# Reading an antibody interface, one substitution at a time

Our target is a DUF1871 domain-containing protein from Gemmatimonadaceae.

Target sequence: MSDDDAHLIAAVSEVLFARWDPIGAKAMDPAWPRDEYEGYAASVLALVRANASDDVVAELLARIEDHWMGLTPSPLAGRIEVAAQLRAVVRQSRERHG

Starting antibody Fv: VH: QVQLVQSGAEVKKPGASVKVSCKASGYTFIYRLMHWVRQAPGQGLEYMGWIQPYNDNTNYAQKFQGRVTMTRDTSISTVYMEVRRLRSDDTAVYYCATLRGRGTVWGQGTLVTVSS VL: DIVMTQSPSSLSASVGDRVTITCRASQNIIIYLHWYQHEPGKAPKLLIYAASYLGGGVTSRFSGSGSGTDFTLTISTLQPEDFATYYCLQDSESPYTFGGGTKVDIK

Predicted structure:
């Protein structure tokens, strides 16, 4: 994994924790590890790098919730908002390091 | 530190049932799927299914549908996997695992021997 | 179920060799392919997740590549401790499925 990948993985992981958090970990325990969702960041980053639309990224988030977490998917509108934030953070992180 | 500690080895006769436990520590139990995988002697790894401890949802591989039941007790952070109507070809080491990318952790394995 | 065809089923190689193992999925699994190392008597160990990302504490001698249906695990410089069986696992769809395994014998 390149240094650029590691930086982007961390940025994506932070958005997933801060803005998505389908488990509600932040509310349950303020000391919860902020890298809880890091395991999904690679899949998200791959789509964002490929310029997938917010709808496609939101669908991946639903698959993570349903398939990999075994949860009922969160509302679509919320997932689309998270997708937009993921796109923005990846763009911003590349510009700061570009 | 995430740890998965499984119950000890078992010897069973054909037609019996076995229930293997997997106790989790070092993470919030209800937020990670618990997976079960087995390996028969001389064979590859075989995926069995998962349970979500938060909501008790399960998903079983087709081969095990109808013979395997996974349950949990959230008060002691423990998952159970039961195989019914055991056959000799159910002899295997059974593993529980979290399967979470970099956070993947496996239990130590439980040998179940089915013999007449 | 997604069938994972892993090849070769076994190989023999010398310390220092480059070793390449492949998995092919029966349908597109994007990057949802993971590689495990397994020694008899031990729990499996994650090497690579999401096709190309190193597992925790895994030496950079291991690398993964591919997406879609064709995936490769490479050991750049085979060491004595790499004698094991290697499995790919897909988690794109339930049930998750393993490849048949590749036994690596050091010769």
């Amino acid at each position: 994994m390149s240094d650029d990948d590691a930086h982007l993985i961390a940025a994506v992981s932070e958005v997933l924790f801060a803005r998505w958090d389908p488990i509600g970990a932040k509310a349950m325990d303020p000391a919860w590890p902020r890298d809880e969702y890091e395991g999904y960041a690679a899949s998200v980053l791959a789509l964002v790098r490929a310029n997938a639309s917010d709808d496609v990224v939101a669908e991946l988030l639903a698959r993570i919730e349903d398939h990999w977490m075994g949860l009922t998917p969160s509302p679509l509108a919320g997932r689309i908002e998270v997708a937009a934030q993921l796109r923005a953070v990846v763009r911003q992180s590349r510009e700061r390091h570009g | 530190q995430v740890q998965l500690v499984q119950s000890g080895a078992e010897v069973k006769k054909p037609g019996a049932s076995v229930k293997v436990s997997c106790k989790a520590s070092g993470y919030t139990f209800i937020y990670r799927l618990m997976h079960w995988v087995r390996q028969a002697p001389g064979q590859g790894l075989e995926y069995m299914g998962w349970i979500q401890p938060y909501n008790d949802n399960t998903n079983y591989a087709q081969k095990f549908q109808g013979r395997v039941t996974m349950t949990r007790d959230t008060s002691i952070s423990t998952v159970y996997m039961e195989v019914r109507r055991l056959r000799s070809d159910d002899t295997a080491v059974y593993y529980c695992a979290t399967l979470r990318g970099r956070g993947t952790v496996w239990g130590q394995g439980t040998l179940v021997t089915v013999s007449s | 179920d997604i069938v994972m065809t892993q090849s070769p089923s076994s190989l023999s190689a010398s310390v220092g060799d480059r070793v390449t193992i492949t998995c092919r999925a029966s349908q597109n699994i994007i990057i949802y392919l993971h590689w495990y190392q397994h020694e008899p008597g031990k729990a499996p160990k994650l090497l690579i997740y999401a096709a190309s990302y190193l597992g925790g504490g895994v030496t950079s001698r291991f690398s993964g590549s591919g997406s879609g249906t064709d995936f490769t695990l490479t050991i750049s410089t085979l060491q004595p401790e790499d004698f094991a069986t290697y499995y790919c696992l897909q988690d794109s769809e339930s049930p998750y499925t393993f490849g048949g395994g590749t036994k690596v014998d050091i010769k």

Every structure and outcome here is a computed prediction, plausible but untested by experiment.

## 1. HC Q52F

We begin on the heavy chain (HC), numbering each chain sequentially, with Q52F, which is predicted to be damaging. HC Gln52, in CDR-H2, hydrogen bonds to the backbone of target Met69 and rests against Gly70. Phenylalanine is bulkier and cannot make that bond, which may be why the variant has no reliable bound position. The starting design remains our best so far, the incumbent.

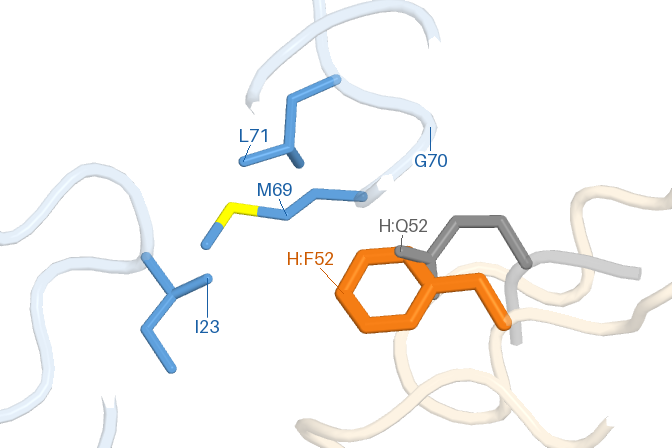
HC Q52F beside target Ile23, Met69, Gly70 and Leu71, with the old side chain gray, the new one orange and the target's residues blue. Throughout, dashed lines are the polar contacts of just the one model drawn; the text counts only contacts that most of the models share.

## 2. HC L33V

HC L33V, in CDR-H1, is also predicted to be damaging. The leucine lies against target Trp68 and Met69, a hydrophobic patch. With valine, the modelled complex becomes uncertain. We can infer that the shorter side chain fails to reach the patch, and we keep leucine.

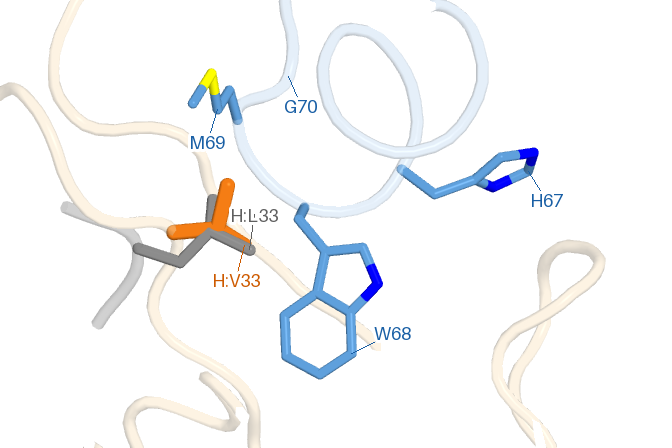
HC L33V with target His67, Trp68, Met69 and Gly70.

## 3. HC L99K

Now to CDR-H3, where HC L99K is predicted to be highly advantageous. The leucine has no consistent contact with the target, and the lysine only grazes target Trp68. The gains appear elsewhere: HC Gln52 now packs against target Leu71, HC Arg102 against target Glu38, and light chain (LC) Tyr49 against target Gly39.

Lysine's own contact hardly explains so large an effect. Perhaps it helps the loop settle, or its charge suits the acidic surface this loop faces. This design becomes the incumbent.

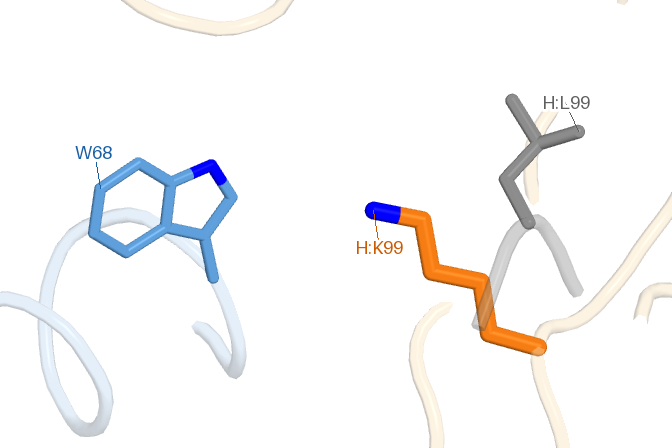
HC L99K near target Trp68, with the old binder laid onto the new pose.

## 4. LC Y96F

For LC Y96F, in CDR-L3, the prediction is severely damaging. The tyrosine only brushes target His67 and Trp68, yet removing its hydroxyl leaves the antibody without a dependable placement. Those faint contacts don't account for the loss; the hydroxyl may help organize the binder itself. Tyrosine stays.

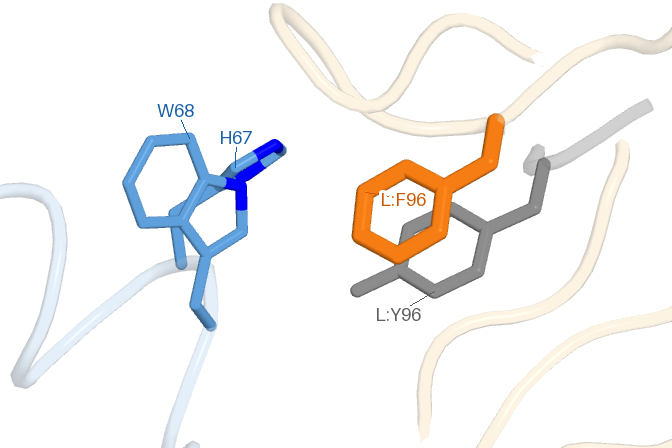
LC Y96F next to target His67 and Trp68.

## 5. HC Q52N

Back in CDR-H2, HC Q52N is predicted to be strongly damaging. In the incumbent, the glutamine bonds to the backbone of target Met69 and lies along Gly70 and Leu71. Asparagine offers the same amide on a shorter arm, and no convincing complex emerges. Reach seems to matter as well as chemistry, and the incumbent holds.

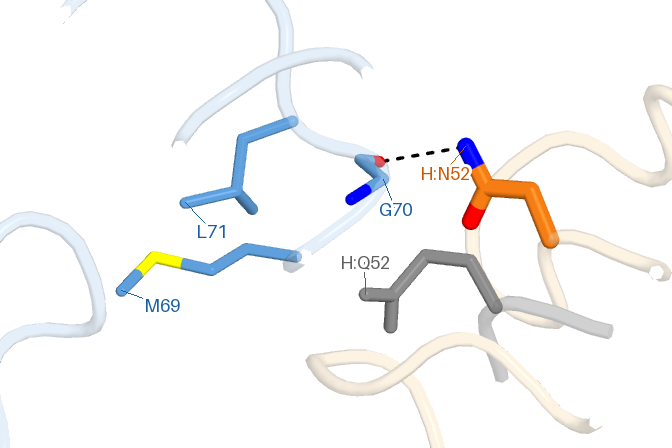
HC Q52N alongside target Met69, Gly70 and Leu71.

## 6. HC R100H

Next comes HC R100H, a CDR-H3 substitution predicted to be very damaging. The arginine leans on target Pro33 and forms a salt bridge with Asp35, whereas histidine keeps no lasting contact with the target. Being shorter and mostly uncharged at neutral pH, it is probably a poor partner for that carboxylate. We retain arginine.

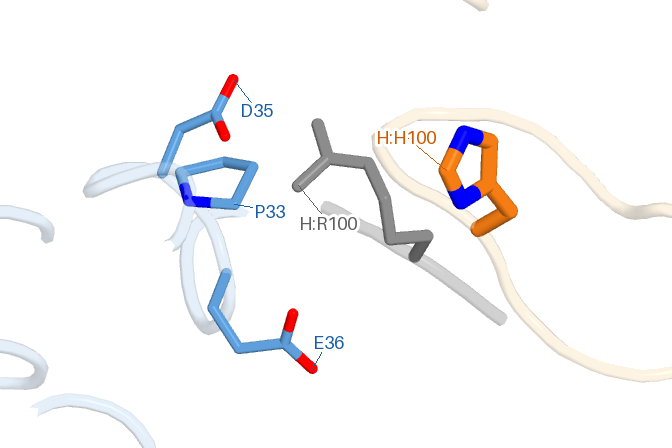
HC R100H with target Pro33, Asp35 and Glu36.

## 7. HC G101T

One residue along, HC G101T is predicted to be severely damaging. The glycine skims target Asp35, Glu36 and Gly39; with threonine, the antibody cannot be placed with confidence. There may be no room for a side chain, or the loop may need a backbone shape that glycine adopts most easily. The incumbent is unchanged.

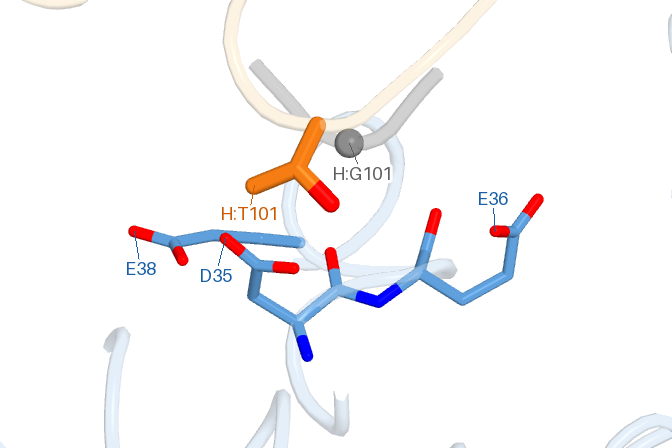
HC G101T near target Asp35, Glu36 and Glu38, with the variant laid onto the earlier design's pose.

## 8. LC S92I

In CDR-L3, the design carrying LC S92I is predicted to be highly damaging. Serine and isoleucine both hydrogen bond through their backbone to target Arg63 and His67. But look at the neighbors: LC Asp91 loses its hydrogen bond to target Trp68, and LC Glu93 its salt bridge with target Arg63. A branched, greasy side chain apparently disturbs this polar network, so we set it aside.

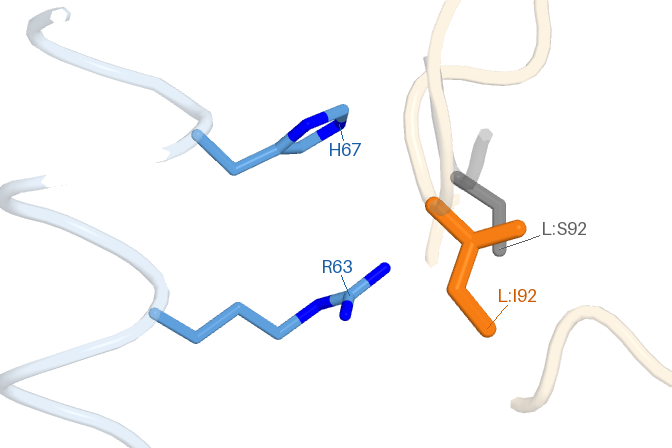
LC S92I beside target Arg63 and His67.

## 9. HC G101S

What about HC G101S? It too is predicted to be strongly damaging. Glycine's light touch on target Asp35, Glu36 and Gly39 again gives way to an uncertain complex. Since even small, unbranched serine fares badly, threonine's branching is unlikely to be the whole problem. The position appears to need glycine, which we keep.

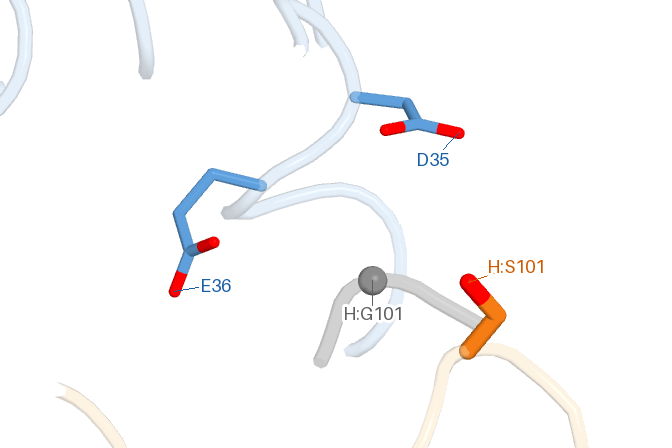
HC G101S next to target Asp35 and Glu36.

## 10. LC S92D

LC S92D is predicted to be advantageous. Aspartate preserves serine's backbone hydrogen bonds to target Arg63 and His67, and adds a salt bridge with that arginine. LC Glu93 gives up its own bridge to target Arg63, as it does with isoleucine at LC position 92, but here another carboxylate takes over, plausibly from a better position. The new incumbent is HC L99K + LC S92D.

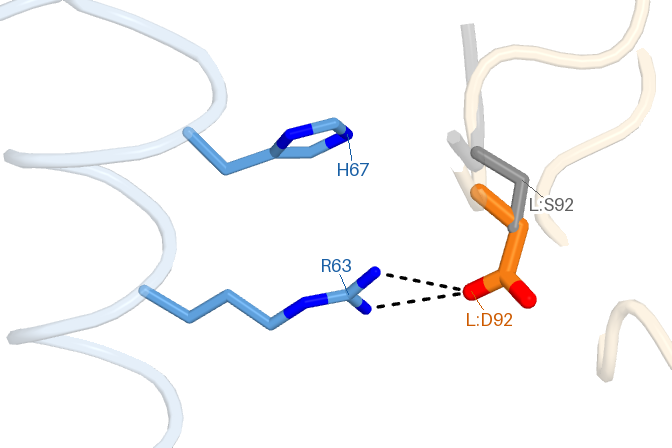
LC S92D with target Arg63 and His67.

## 11. HC N57R

With HC N57R, in CDR-H2, the predicted effect is advantageous. The asparagine hydrogen bonds to the backbone of target Gly70. Arginine instead lies against that glycine and reaches target Asp66, making both a salt bridge and a hydrogen bond to its backbone. HC Thr28 also picks up contact with target Met28.

The likely benefit is a long, positive side chain engaging an acid that asparagine leaves unpaired. We carry forward HC L99K + HC N57R + LC S92D.

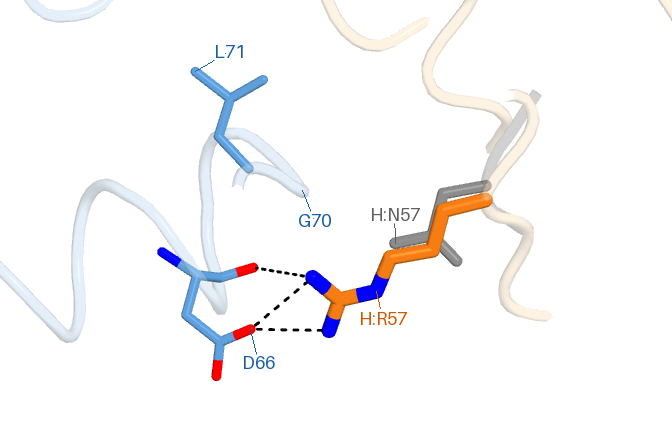
HC N57R alongside target Asp66, Gly70 and Leu71.

## 12. HC R102K

HC R102K, in CDR-H3, is predicted to be tolerated, leaving us about level. Lysine, like arginine, rests against target Glu38 and forms a salt bridge with it, suggesting that either long, positive side chain will serve. Meanwhile, the hydrogen bond from HC Arg57 shifts along the target backbone from Asp66 to Gly70. Without a clear gain, the incumbent stands.

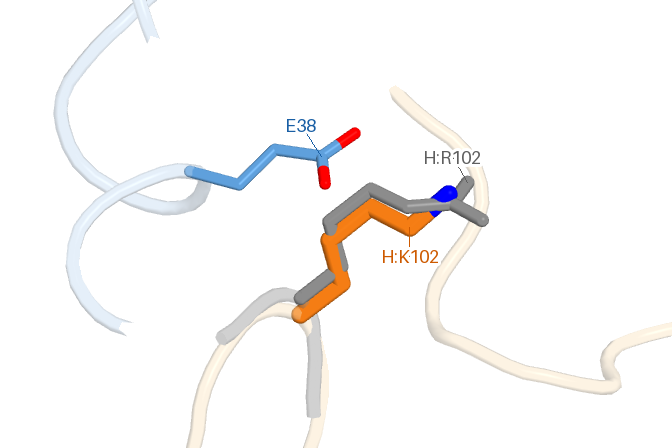
HC R102K beside target Glu38.

## 13. HC Q52N

We meet HC Q52N again, now on the current incumbent, and it is predicted to be damaging, though less so than before. Glutamine bonds to the backbone of target Met69 and packs against Leu71. Asparagine bonds to the backbones of target Met69 and Gly70 but loses that packing. HC Leu33 also loses its packing against target Trp68, and HC Arg57 moves its hydrogen bond from target Asp66 to Gly70.

The shorter amide may be buying its bonds at the expense of the surrounding fit. An added hydrogen bond does not guarantee a better design, and glutamine stays.

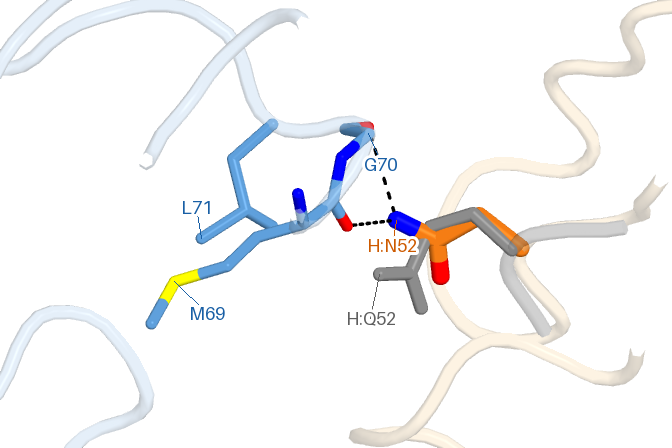
HC Q52N with target Met69, Gly70 and Leu71.

## 14. HC T28I

Turning to CDR-H1, HC T28I is predicted to be tolerated, with essentially no change. Threonine touches target Met28 and Trp32, while isoleucine keeps only the tryptophan. The extra hydrophobicity seems to bring no net benefit, so we stay with threonine.

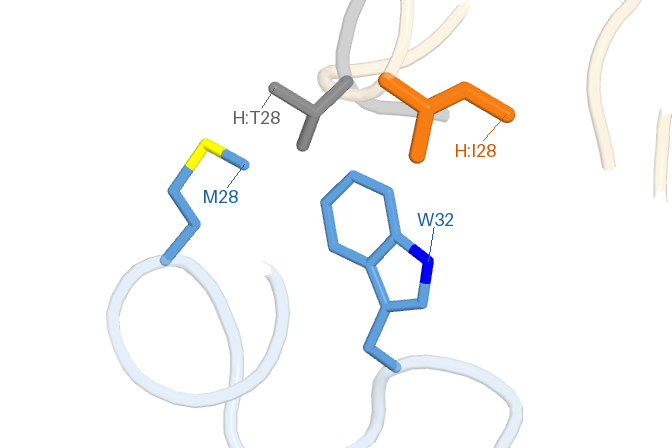
HC T28I near target Met28 and Trp32.

## 15. HC L33I

The substitution HC L33I is predicted to be tolerated, roughly matching the incumbent. Leucine contacts target Trp68 and Met69, and isoleucine only Met69. Recall that valine, which branches like isoleucine, is predicted to be damaging. Size may therefore matter more than branching, although the valine was tried in the starting design. Leucine remains.

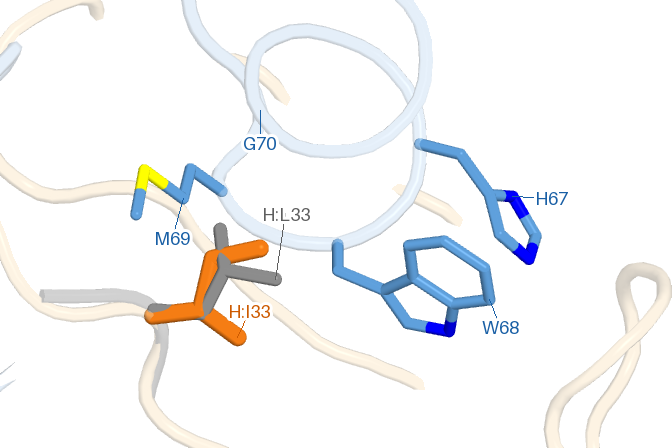
HC L33I alongside target His67, Trp68, Met69 and Gly70.

## What this target wants from a binder

The best design overall is HC L99K + HC N57R + LC S92D. Together, these substitutions are predicted to be highly advantageous relative to the start, and the interface is modelled with confidence.

Final sequence: VH: QVQLVQSGAEVKKPGASVKVSCKASGYTFIYRLMHWVRQAPGQGLEYMGWIQPYNDRTNYAQKFQGRVTMTRDTSISTVYMEVRRLRSDDTAVYYCATKRGRGTVWGQGTLVTVSS VL: DIVMTQSPSSLSASVGDRVTITCRASQNIIIYLHWYQHEPGKAPKLLIYAASYLGGGVTSRFSGSGSGTDFTLTISTLQPEDFATYYCLQDDESPYTFGGGTKVDIK

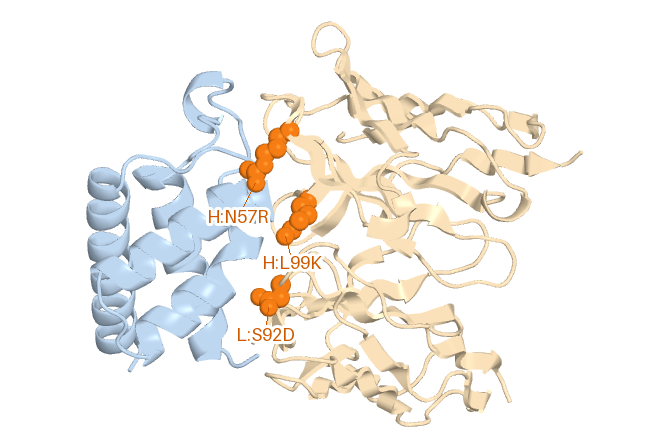
The whole final complex, with the target pale blue, the binder pale orange and the side chains that differ from the start as orange spheres.

So what do the predictions favor? First, locally matched charge. HC Arg32, Arg100 and Arg102 pair with target Glu36, Asp35 and Glu38, respectively, and lysine serves about as well at HC position 102. HC Arg57 meets target Asp66, while LC Asp92 meets target Arg63. Lysine at HC position 99 gives the largest gain, apparently indirectly.

Second, they favor side chains with enough reach: glutamine at HC position 52 for the backbone of target Met69, and leucine or isoleucine at HC position 33 to pack against that methionine. Aromatic residues supply further packing, including HC Tyr31 on target Ile23 and Met28 and LC Tyr32 on target Trp68, though neither is varied here.

Finally, they argue against shortening HC Leu33 or Gln52, and against phenylalanine at HC position 52, histidine at HC position 100 or isoleucine at LC position 92. They also favor leaving HC Gly101 and LC Tyr96 alone: a residue that scarcely meets the target can still be very costly to change.